# Editing a minibinder against a DUF1694 protein

The starting design is a 65-residue minibinder that lays its first and third helices against a DUF1694 domain-containing protein from Eubacteriales.

Target sequence: MSKSELEKALERGIYGAPELRREEIKKNLGCFRERVLKALTKKQILEPGTYKEILDAILDPRAKRLVITNDVQLSFAMDYINLAHKNKVEFTLVDGHDYSGDIGLVVVSDTAVDIENIFVTQGSS

Starting binder: QIFIKRPKTPKQQYKRIKKFILELIKDSKKLSPKITKYLKNQIKKTDGDLKKAEKLLIFVERILQ

This is the structural model for those sequences.
């Protein structure tokens, strides 16, 4: 049985357009945006330093998983993978061609955390 | 942003990834002795090749999921 037209309208009213929700999930490496504690772009993963904000997110009691795209050469992500493993946060490697946008890794909860700004800001000077 | 000492050469990065794969195998409770032996043999086959080690890490992660 396909979904009724009424059921589709109700879902659109609650969740918005289906293609917009799929785009948001694709931009967050298959994760619900509301569960994301912190994210790095692919460019940030390639930078020579390691962002403290990701360590802070891994140490958050709500953190359950680090999800990383394989679009970035894995050796650049190893600092983050090691931090997650040492702190009992599971890591998952996903195939980047299934996703879109600039995010290369996310630290996520298994519940909604509704964090407004998940990106690392470039320095308050 | 913090600076963590990062291996700089492909050989150093290979050694880090190899060590991490071995740590995953050691820390896992899901692997039978047969699978453990197979994975350790696969590590030997990487033979210092960073790309092979990276692919093996992806493979091991999927087994452990």
């Amino acid at each position: 049985m396909s979904k009724s037209e009424l059921e589709k309208a109700l879902e659109r009213g609650i969740y918005g357009a289906p293609e917009l929700r799929r785009e948001e999930i694709k931009k967050n490496l298959g994760c619900f945006r509301e569960r994301v504690l912190k994210a790095l772009t692919k460019k940030q993963i390639l930078e020579p330093g390691t962002y403290k904000e990701i360590l802070d997110a891994i140490l958050d009691p709500r953190a359950k998983r680090l999800v990383i795209t394989n679009d970035v050469q894995l050796s650049f992500a190893m600092d983050y993978i090691n931090l997650a493993h040492k702190n009992k946060v599971e890591f998952t490697l996903v195939d980047g061609h299934d996703y879109s946008g600039d995010i290369g890794l996310v630290v996520v909860s298994d519940t909604a955390v509704d964090i407004e700004n998940i990106f690392v800001t470039q320095g308050s000077s | 942003q913090i600076f963590i000492k990062r291996p700089k050469t492909p050989k150093q990065q290979y050694k880090r990834i190899k060590k991490f794969i071995l740590e995953l195998i050691k820390d896992s409770k899901k692997l039978s002795p047969k699978i453990t032996k197979y994975l350790k043999n696969q590590i030997k086959k990487t033979d210092g090749d960073l790309k092979k080690a990276e692919k093996l890490l992806i493979f091991v992660e999927r087994i452990l999921q």

All structures and binding outcomes here come from prediction, with nothing measured.

On binder helix 1, Ile17, Phe20 and Leu24 cover a largely nonpolar patch that includes target Met78, Ile81, His85 and Phe91. On helix 3, Glu54 hydrogen-bonds to target Gln73 and Ser75, while Glu61 rests against the target strand from Phe91 to Leu93. The binder's N-terminal loop runs past target Thr50.

Each variant is made from, and compared with, the best design so far, called the parent. Residues belong to the binder unless marked as the target's.

## Ile2 to Pro and Arg16 to Tyr

If Ile2 to Pro and Arg16 to Tyr are engineered into this binder, the target is predicted to find it a tighter partner. On helix 1, Tyr16 replaces arginine's salt bridge to target Asp79 with a hydrogen bond and lies against target Met78 and Asn82. In the loop, Pro2 loses a backbone hydrogen bond to target Thr50, and Lys8 now pairs with target Asp79. A ring with a polar tip may suit this mixed surface, though neither edit is tested alone. Both carry forward.

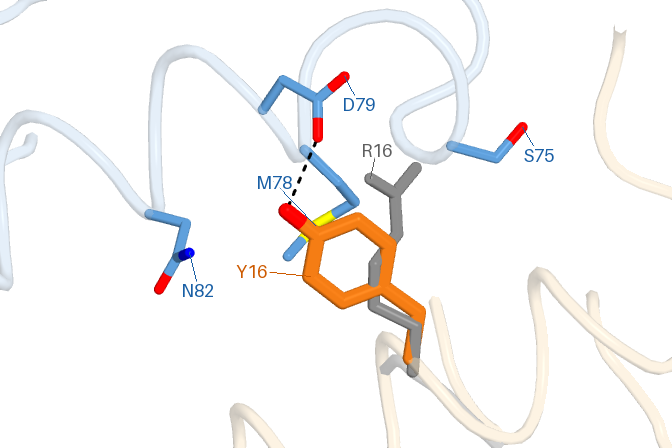
Arg16 to Tyr, with the old side chain gray, the new one orange, and target Ser75, Met78, Asp79 and Asn82 blue. Dashes in these pictures mark polar contacts in a single prediction; the discussion ignores those that don't recur across predictions.

## Ile17 to Leu and Asp27 to Gly

Following Ile17 to Leu and Asp27 to Gly, the complex shows impaired predicted binding. Leu17 keeps target Met78 but loses target Ser75, and Gly27 gives up the hydrogen bond to target His85. Glycine may also loosen helix 1. Either edit could be responsible, and the parent stays.

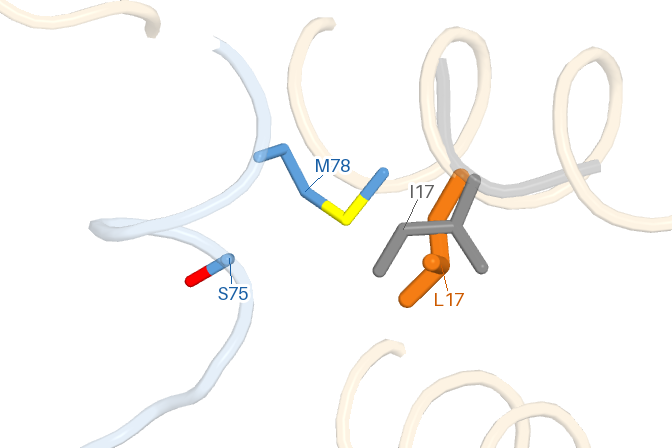
Ile17 to Leu beside target Ser75 and Met78.

## Lys8 to His and Ile17 to Asn

With Lys8 to His and Ile17 to Asn, the binder ends up binding far worse in the prediction. His8 loses the salt bridge to target Asp79, while Asn17 only grazes target Met78, where isoleucine sat snugly. A polar amide probably suits that greasy neighbor poorly, although the lost charge pair may matter too. Neither edit is kept.

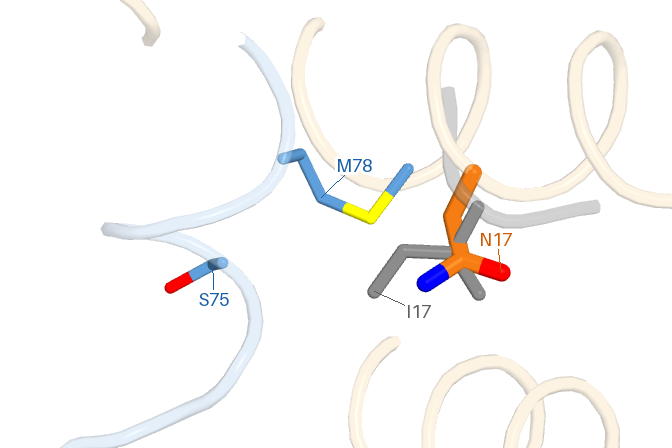
Ile17 to Asn beside target Ser75 and Met78.

## Leu24 to Thr and Leu57 to Tyr

Introducing Leu24 to Thr and Leu57 to Tyr is predicted to make the binder a far looser partner. In the parent, Leu24 meets target His85 and Phe91, and Leu57 meets target Leu74 and Met78. The variant cannot be placed reliably, so its contacts offer no explanation. Threonine may be too small and polar, or tyrosine too bulky. Both are dropped.

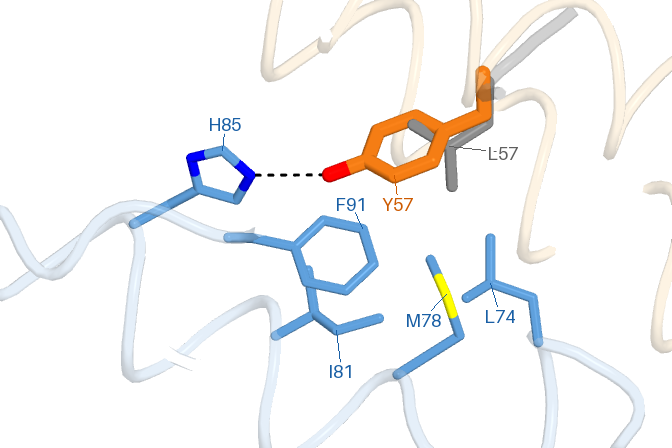
Leu57 to Tyr with target Leu74, Met78, Ile81, His85 and Phe91.

## Asp27 to Thr

After Asp27 to Thr, the complex shows weaker computed binding. Aspartate hydrogen-bonds to target His85 and rests against it, whereas threonine hardly reaches it. Because this edit comes alone, it suggests that a polar partner for that histidine is useful. The parent keeps Asp27.

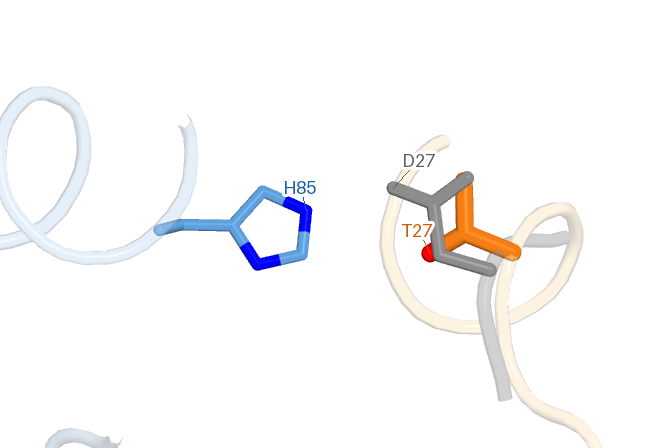
Asp27 to Thr beside target His85.

## Lys5 to Leu and Leu50 to Pro

As for Lys5 to Leu and Leu50 to Pro, the binder is predicted to bind far worse. Leu5 loses the loop's contact with target Gly49. Leu50 only brushes target Gln73 in the parent, but proline lacks the backbone NH that a helix needs and may distort helix 3. Consistent with that, nearby Glu54 loses its hydrogen bond to target Gln73. Neither edit carries forward.

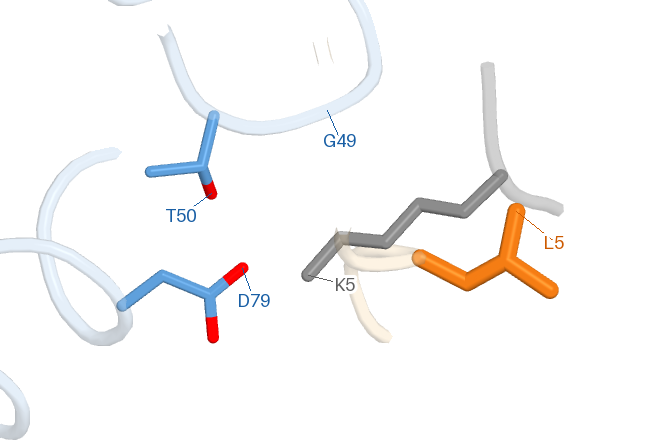
Lys5 to Leu near target Gly49, Thr50 and Asp79.

## Lys5 to Ser

If Lys5 to Ser is built in, the target is expected to find the binder a tighter partner. Lysine lies against target Gly49, while serine makes only glancing contact with target Gly49, Thr50 and Asp79. These contacts do not explain the gain. Ser5 joins the parent.

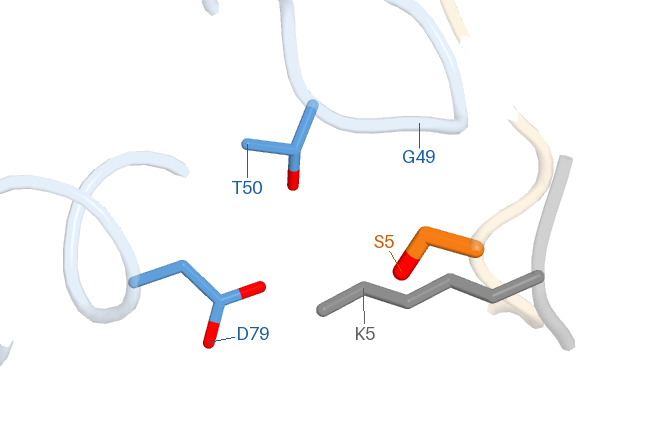
Lys5 to Ser near target Gly49, Thr50 and Asp79.

## Gln1 to Leu and Glu61 to Tyr

Following Gln1 to Leu and Glu61 to Tyr, modelled binding is impaired. At the N-terminus, Leu1 gains contacts with target Glu53 and Gly123. Tyr61 keeps target Phe91 and trades target Leu93 for target Ile81, but Phe20 and Leu24 both lose target Phe91. The new ring may be displacing useful packing. The parent stands.

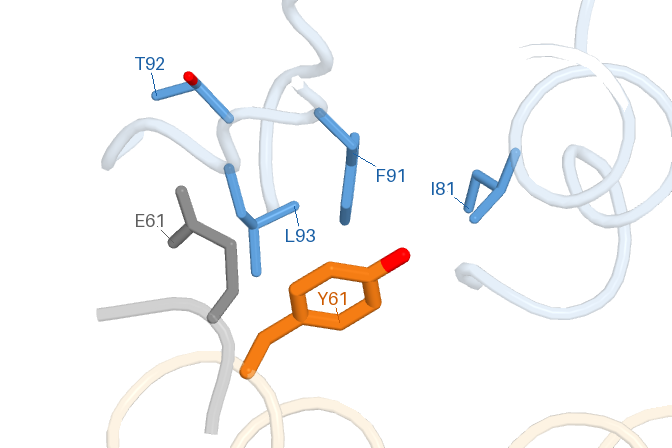
Glu61 to Tyr with target Ile81, Phe91, Thr92 and Leu93.

## Lys19 to Asp and Glu61 to Asn

With Lys19 to Asp and Glu61 to Asn, the binder ends up with better predicted binding. Position 19, on helix 1, has no lasting target contact before or after. Where glutamate simply lay against the strand, Asn61 also hydrogen-bonds to the backbone of target Phe91 and Leu93, and Gln65 gains hydrogen bonds to target Arg65 and Phe91. An amide can both donate and accept, which suits exposed strand backbone. That makes Asn61 a plausible explanation, though its effect is not isolated. Both edits carry forward.

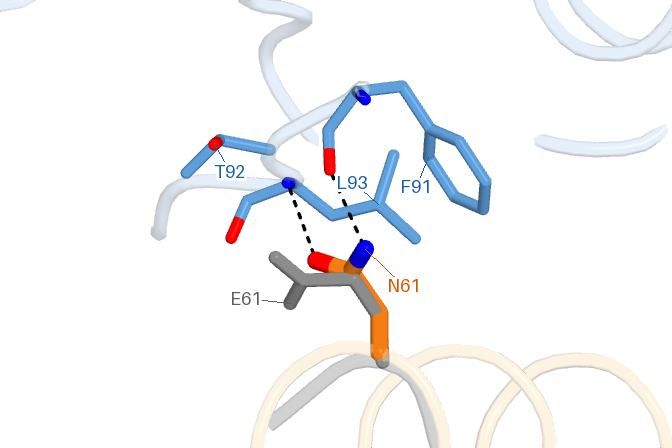
Glu61 to Asn beside target Phe91, Thr92 and Leu93.

## Asn41 to Lys and Thr46 to Ser

Engineering in Asn41 to Lys and Thr46 to Ser is predicted to leave the binder an essentially unchanged partner. Both sit on helix 2, and neither the old nor the new side chains engage the target steadily, which probably explains the tolerance. The parent is retained.

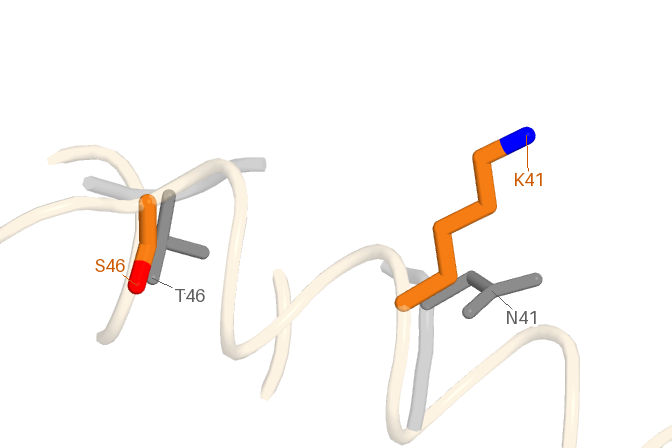
Asn41 to Lys and Thr46 to Ser, with no target residue close enough to draw.

## Phe3 to Ser and Asp27 to Glu

After Phe3 to Ser and Asp27 to Glu, the complex shows about the same computed binding. Ser3 loses the loop's contact with target Leu83, while Glu27 preserves the hydrogen bond to target His85. The ring appears dispensable and the longer acid acceptable, but neither edit is adopted.

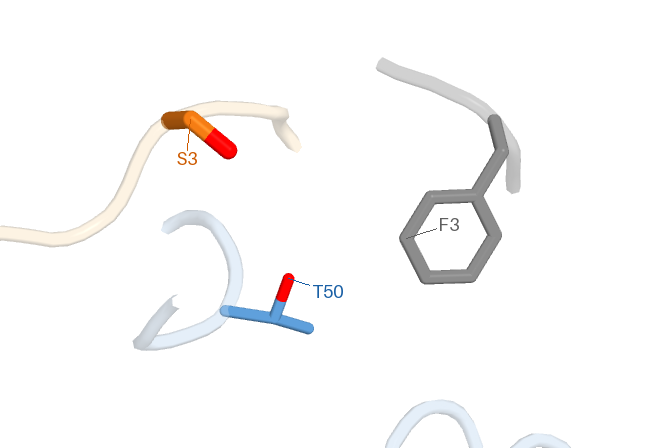
Phe3 to Ser near target Thr50, with the old binder overlaid on the new pose.

## Asp27 to Glu and Glu54 to Gln

As for Asp27 to Glu and Glu54 to Gln, the binder is expected to bind far worse. Glu27 again bonds to target His85. Gln54 bonds to the backbone of target Leu74 and Ser75 but loses target Gln73, and Ile58 slips off target Leu74. Since Glu27 is tolerated in the previous variant, suspicion falls on Gln54. A negative charge may suit this spot, where a target helix begins and backbone NH groups tend to be exposed. Both edits are dropped.

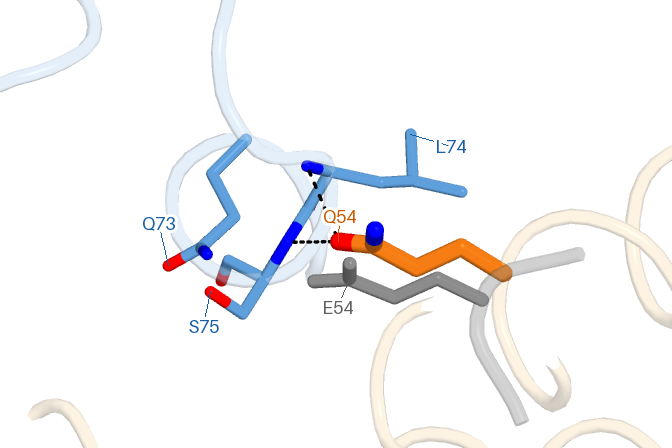
Glu54 to Gln beside target Gln73, Leu74 and Ser75.

## Phe3 to Ser and Ile35 to Asp

If Phe3 to Ser and Ile35 to Asp are introduced, the target is predicted to find much the same partner. Ser3 again gives up target Leu83, strengthening the case that this contact matters little. Position 35, on helix 2, makes no steady contact either way. The parent stays.

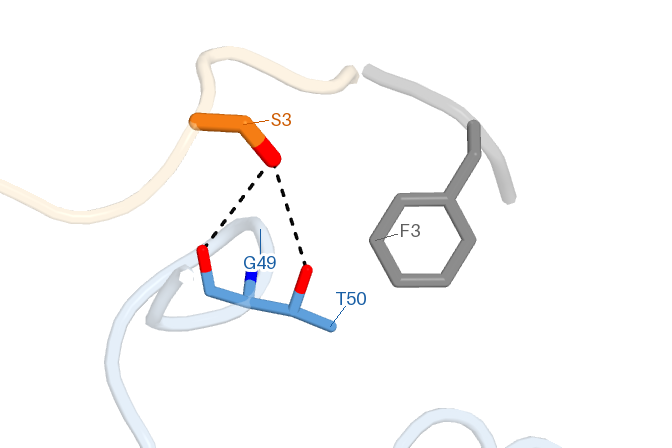
Phe3 to Ser near target Gly49 and Thr50, with the old binder overlaid on the new pose.

## Ile4 to Glu and Leu24 to Met

Following Ile4 to Glu and Leu24 to Met, the complex shows weaker predicted binding. Loop position 4 touches the target only lightly in either form. Met24 keeps target Phe91 but loses target His85, so leucine's branched shape may fill that space better, though Glu4 could share the blame. Neither is kept.

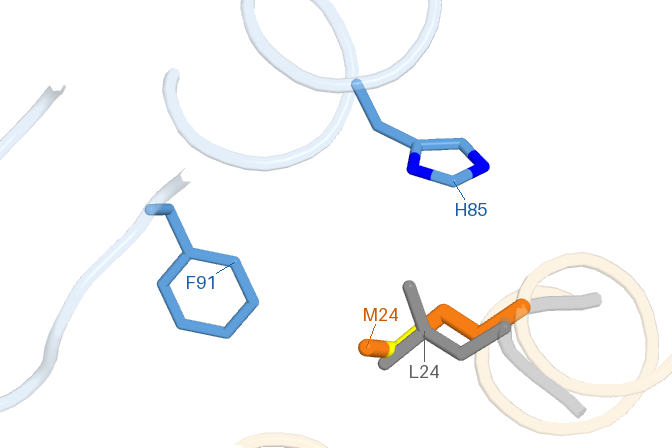
Leu24 to Met beside target His85 and Phe91.

## Glu23 to Gln and Leu50 to Ala

With Glu23 to Gln and Leu50 to Ala, the binder ends up binding far worse in the model. On helix 1, neutral Gln23 loses both the salt bridge to target Lys86 and the contact with target His85. Ala50 gives up only a faint touch on target Gln73, but its smaller size might weaken the binder's own packing. The effects cannot be separated, and the parent stands.

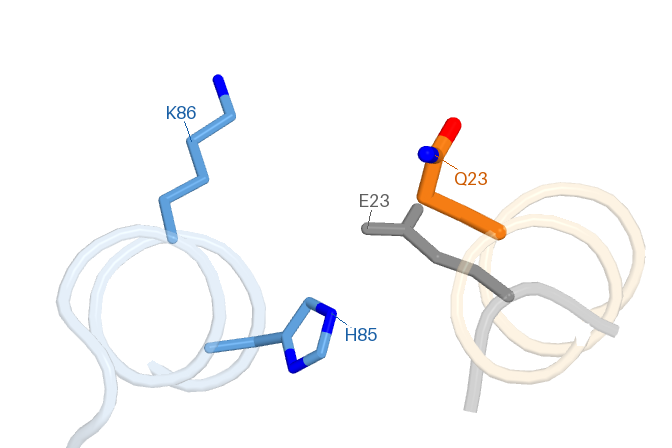
Glu23 to Gln beside target His85 and Lys86.

## Asp27 to Gln and Asn61 to Val

Building in Asp27 to Gln and Asn61 to Val is predicted to give a far looser partner. Gln27 still hydrogen-bonds to target His85, although neighboring Glu23 loses its salt bridge to target Lys86. Val61 touches target Phe91, but its nonpolar side chain cannot reproduce asparagine's bonds to the strand. Either loss could contribute, and both edits are discarded.

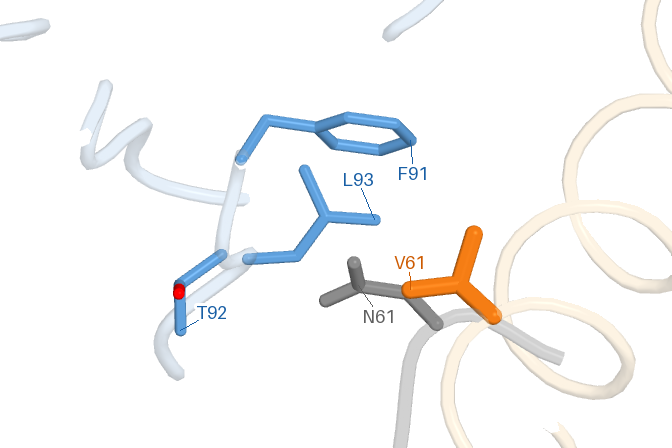
Asn61 to Val beside target Phe91, Thr92 and Leu93.

## Lys11 to Glu

After Lys11 to Glu, the complex shows essentially unchanged predicted binding. This helix 1 position holds no steady target contact with either charge, which is probably why the reversal matters so little. The parent keeps Lys11.

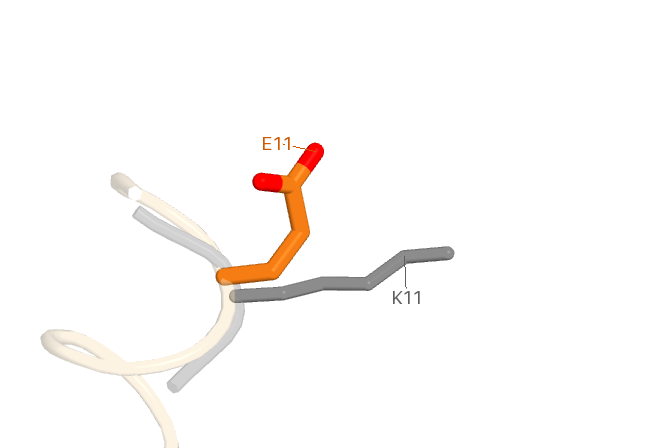
Lys11 to Glu, with no target residue close enough to draw.

## Leu57 to Phe and Asn61 to Ala

As for Leu57 to Phe and Asn61 to Ala, the binder ends up with far worse computed binding. Phe57 keeps target Met78 and reaches target Leu74 and Ile81, but leaves target Leu93. Ala61 loses the hydrogen bonds to the strand, and Phe20 loses target Phe91. Crowding by the larger ring, removal of the amide, or both may be responsible. Neither edit is kept.

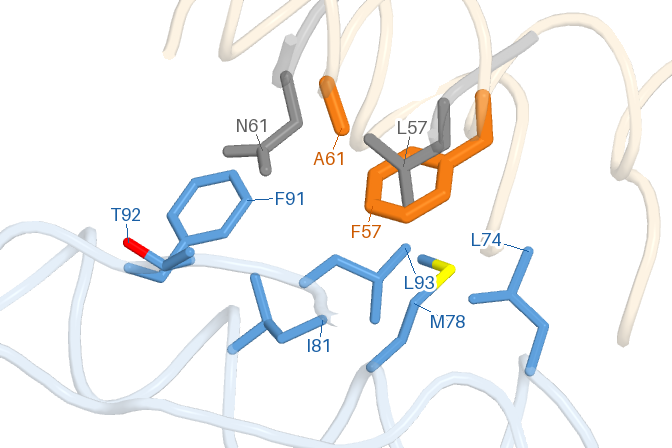
Leu57 to Phe and Asn61 to Ala with target Leu74, Met78, Ile81, Phe91, Thr92 and Leu93.

## The best design

The best design carries Ile2 to Pro, Lys5 to Ser, Arg16 to Tyr, Lys19 to Asp and Glu61 to Asn. It is predicted to bind far better than the start, and its interface is modelled with confidence.

Final binder: QPFISRPKTPKQQYKYIKDFILELIKDSKKLSPKITKYLKNQIKKTDGDLKKAEKLLIFVNRILQ

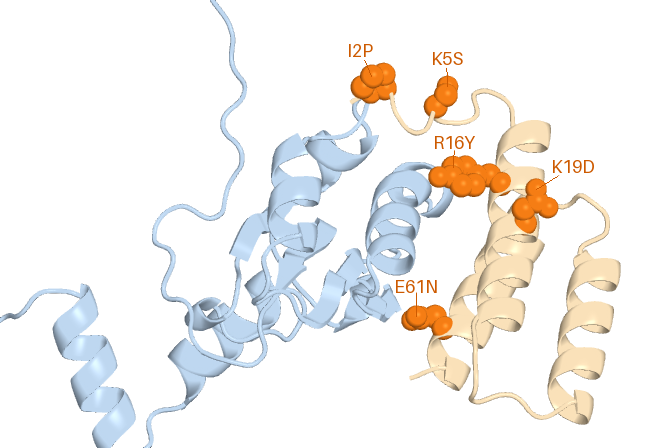
The whole final complex, with the target pale blue, the binder pale orange and the changed side chains as orange spheres.

## What this target wants from a binder

The predictions favor a closely fitted nonpolar center: Ile17, Phe20, Leu24, Leu57 and Ile58 over target Leu74, Met78, Ile81 and Phe91.

Around it, they favor specific polar partners. These are an acid at 23 for target Lys86, an acid at 27 for target His85, glutamate at 54 near target Gln73 and Ser75, and asparagine at 61 for the backbone of target Phe91 and Leu93. Tyrosine at 16 appears to suit target Met78 and Asp79, and serine is preferred to lysine at 5. Most of these preferences are inferred from paired edits, so they remain tentative.

The predictions discourage polar or bulkier replacements in the center, neutralizing the acids at its rim, tyrosine or small nonpolar residues at 61, and proline within helix 3. Positions 3 and 11 and the tested sites on helix 2 appear to leave room for change.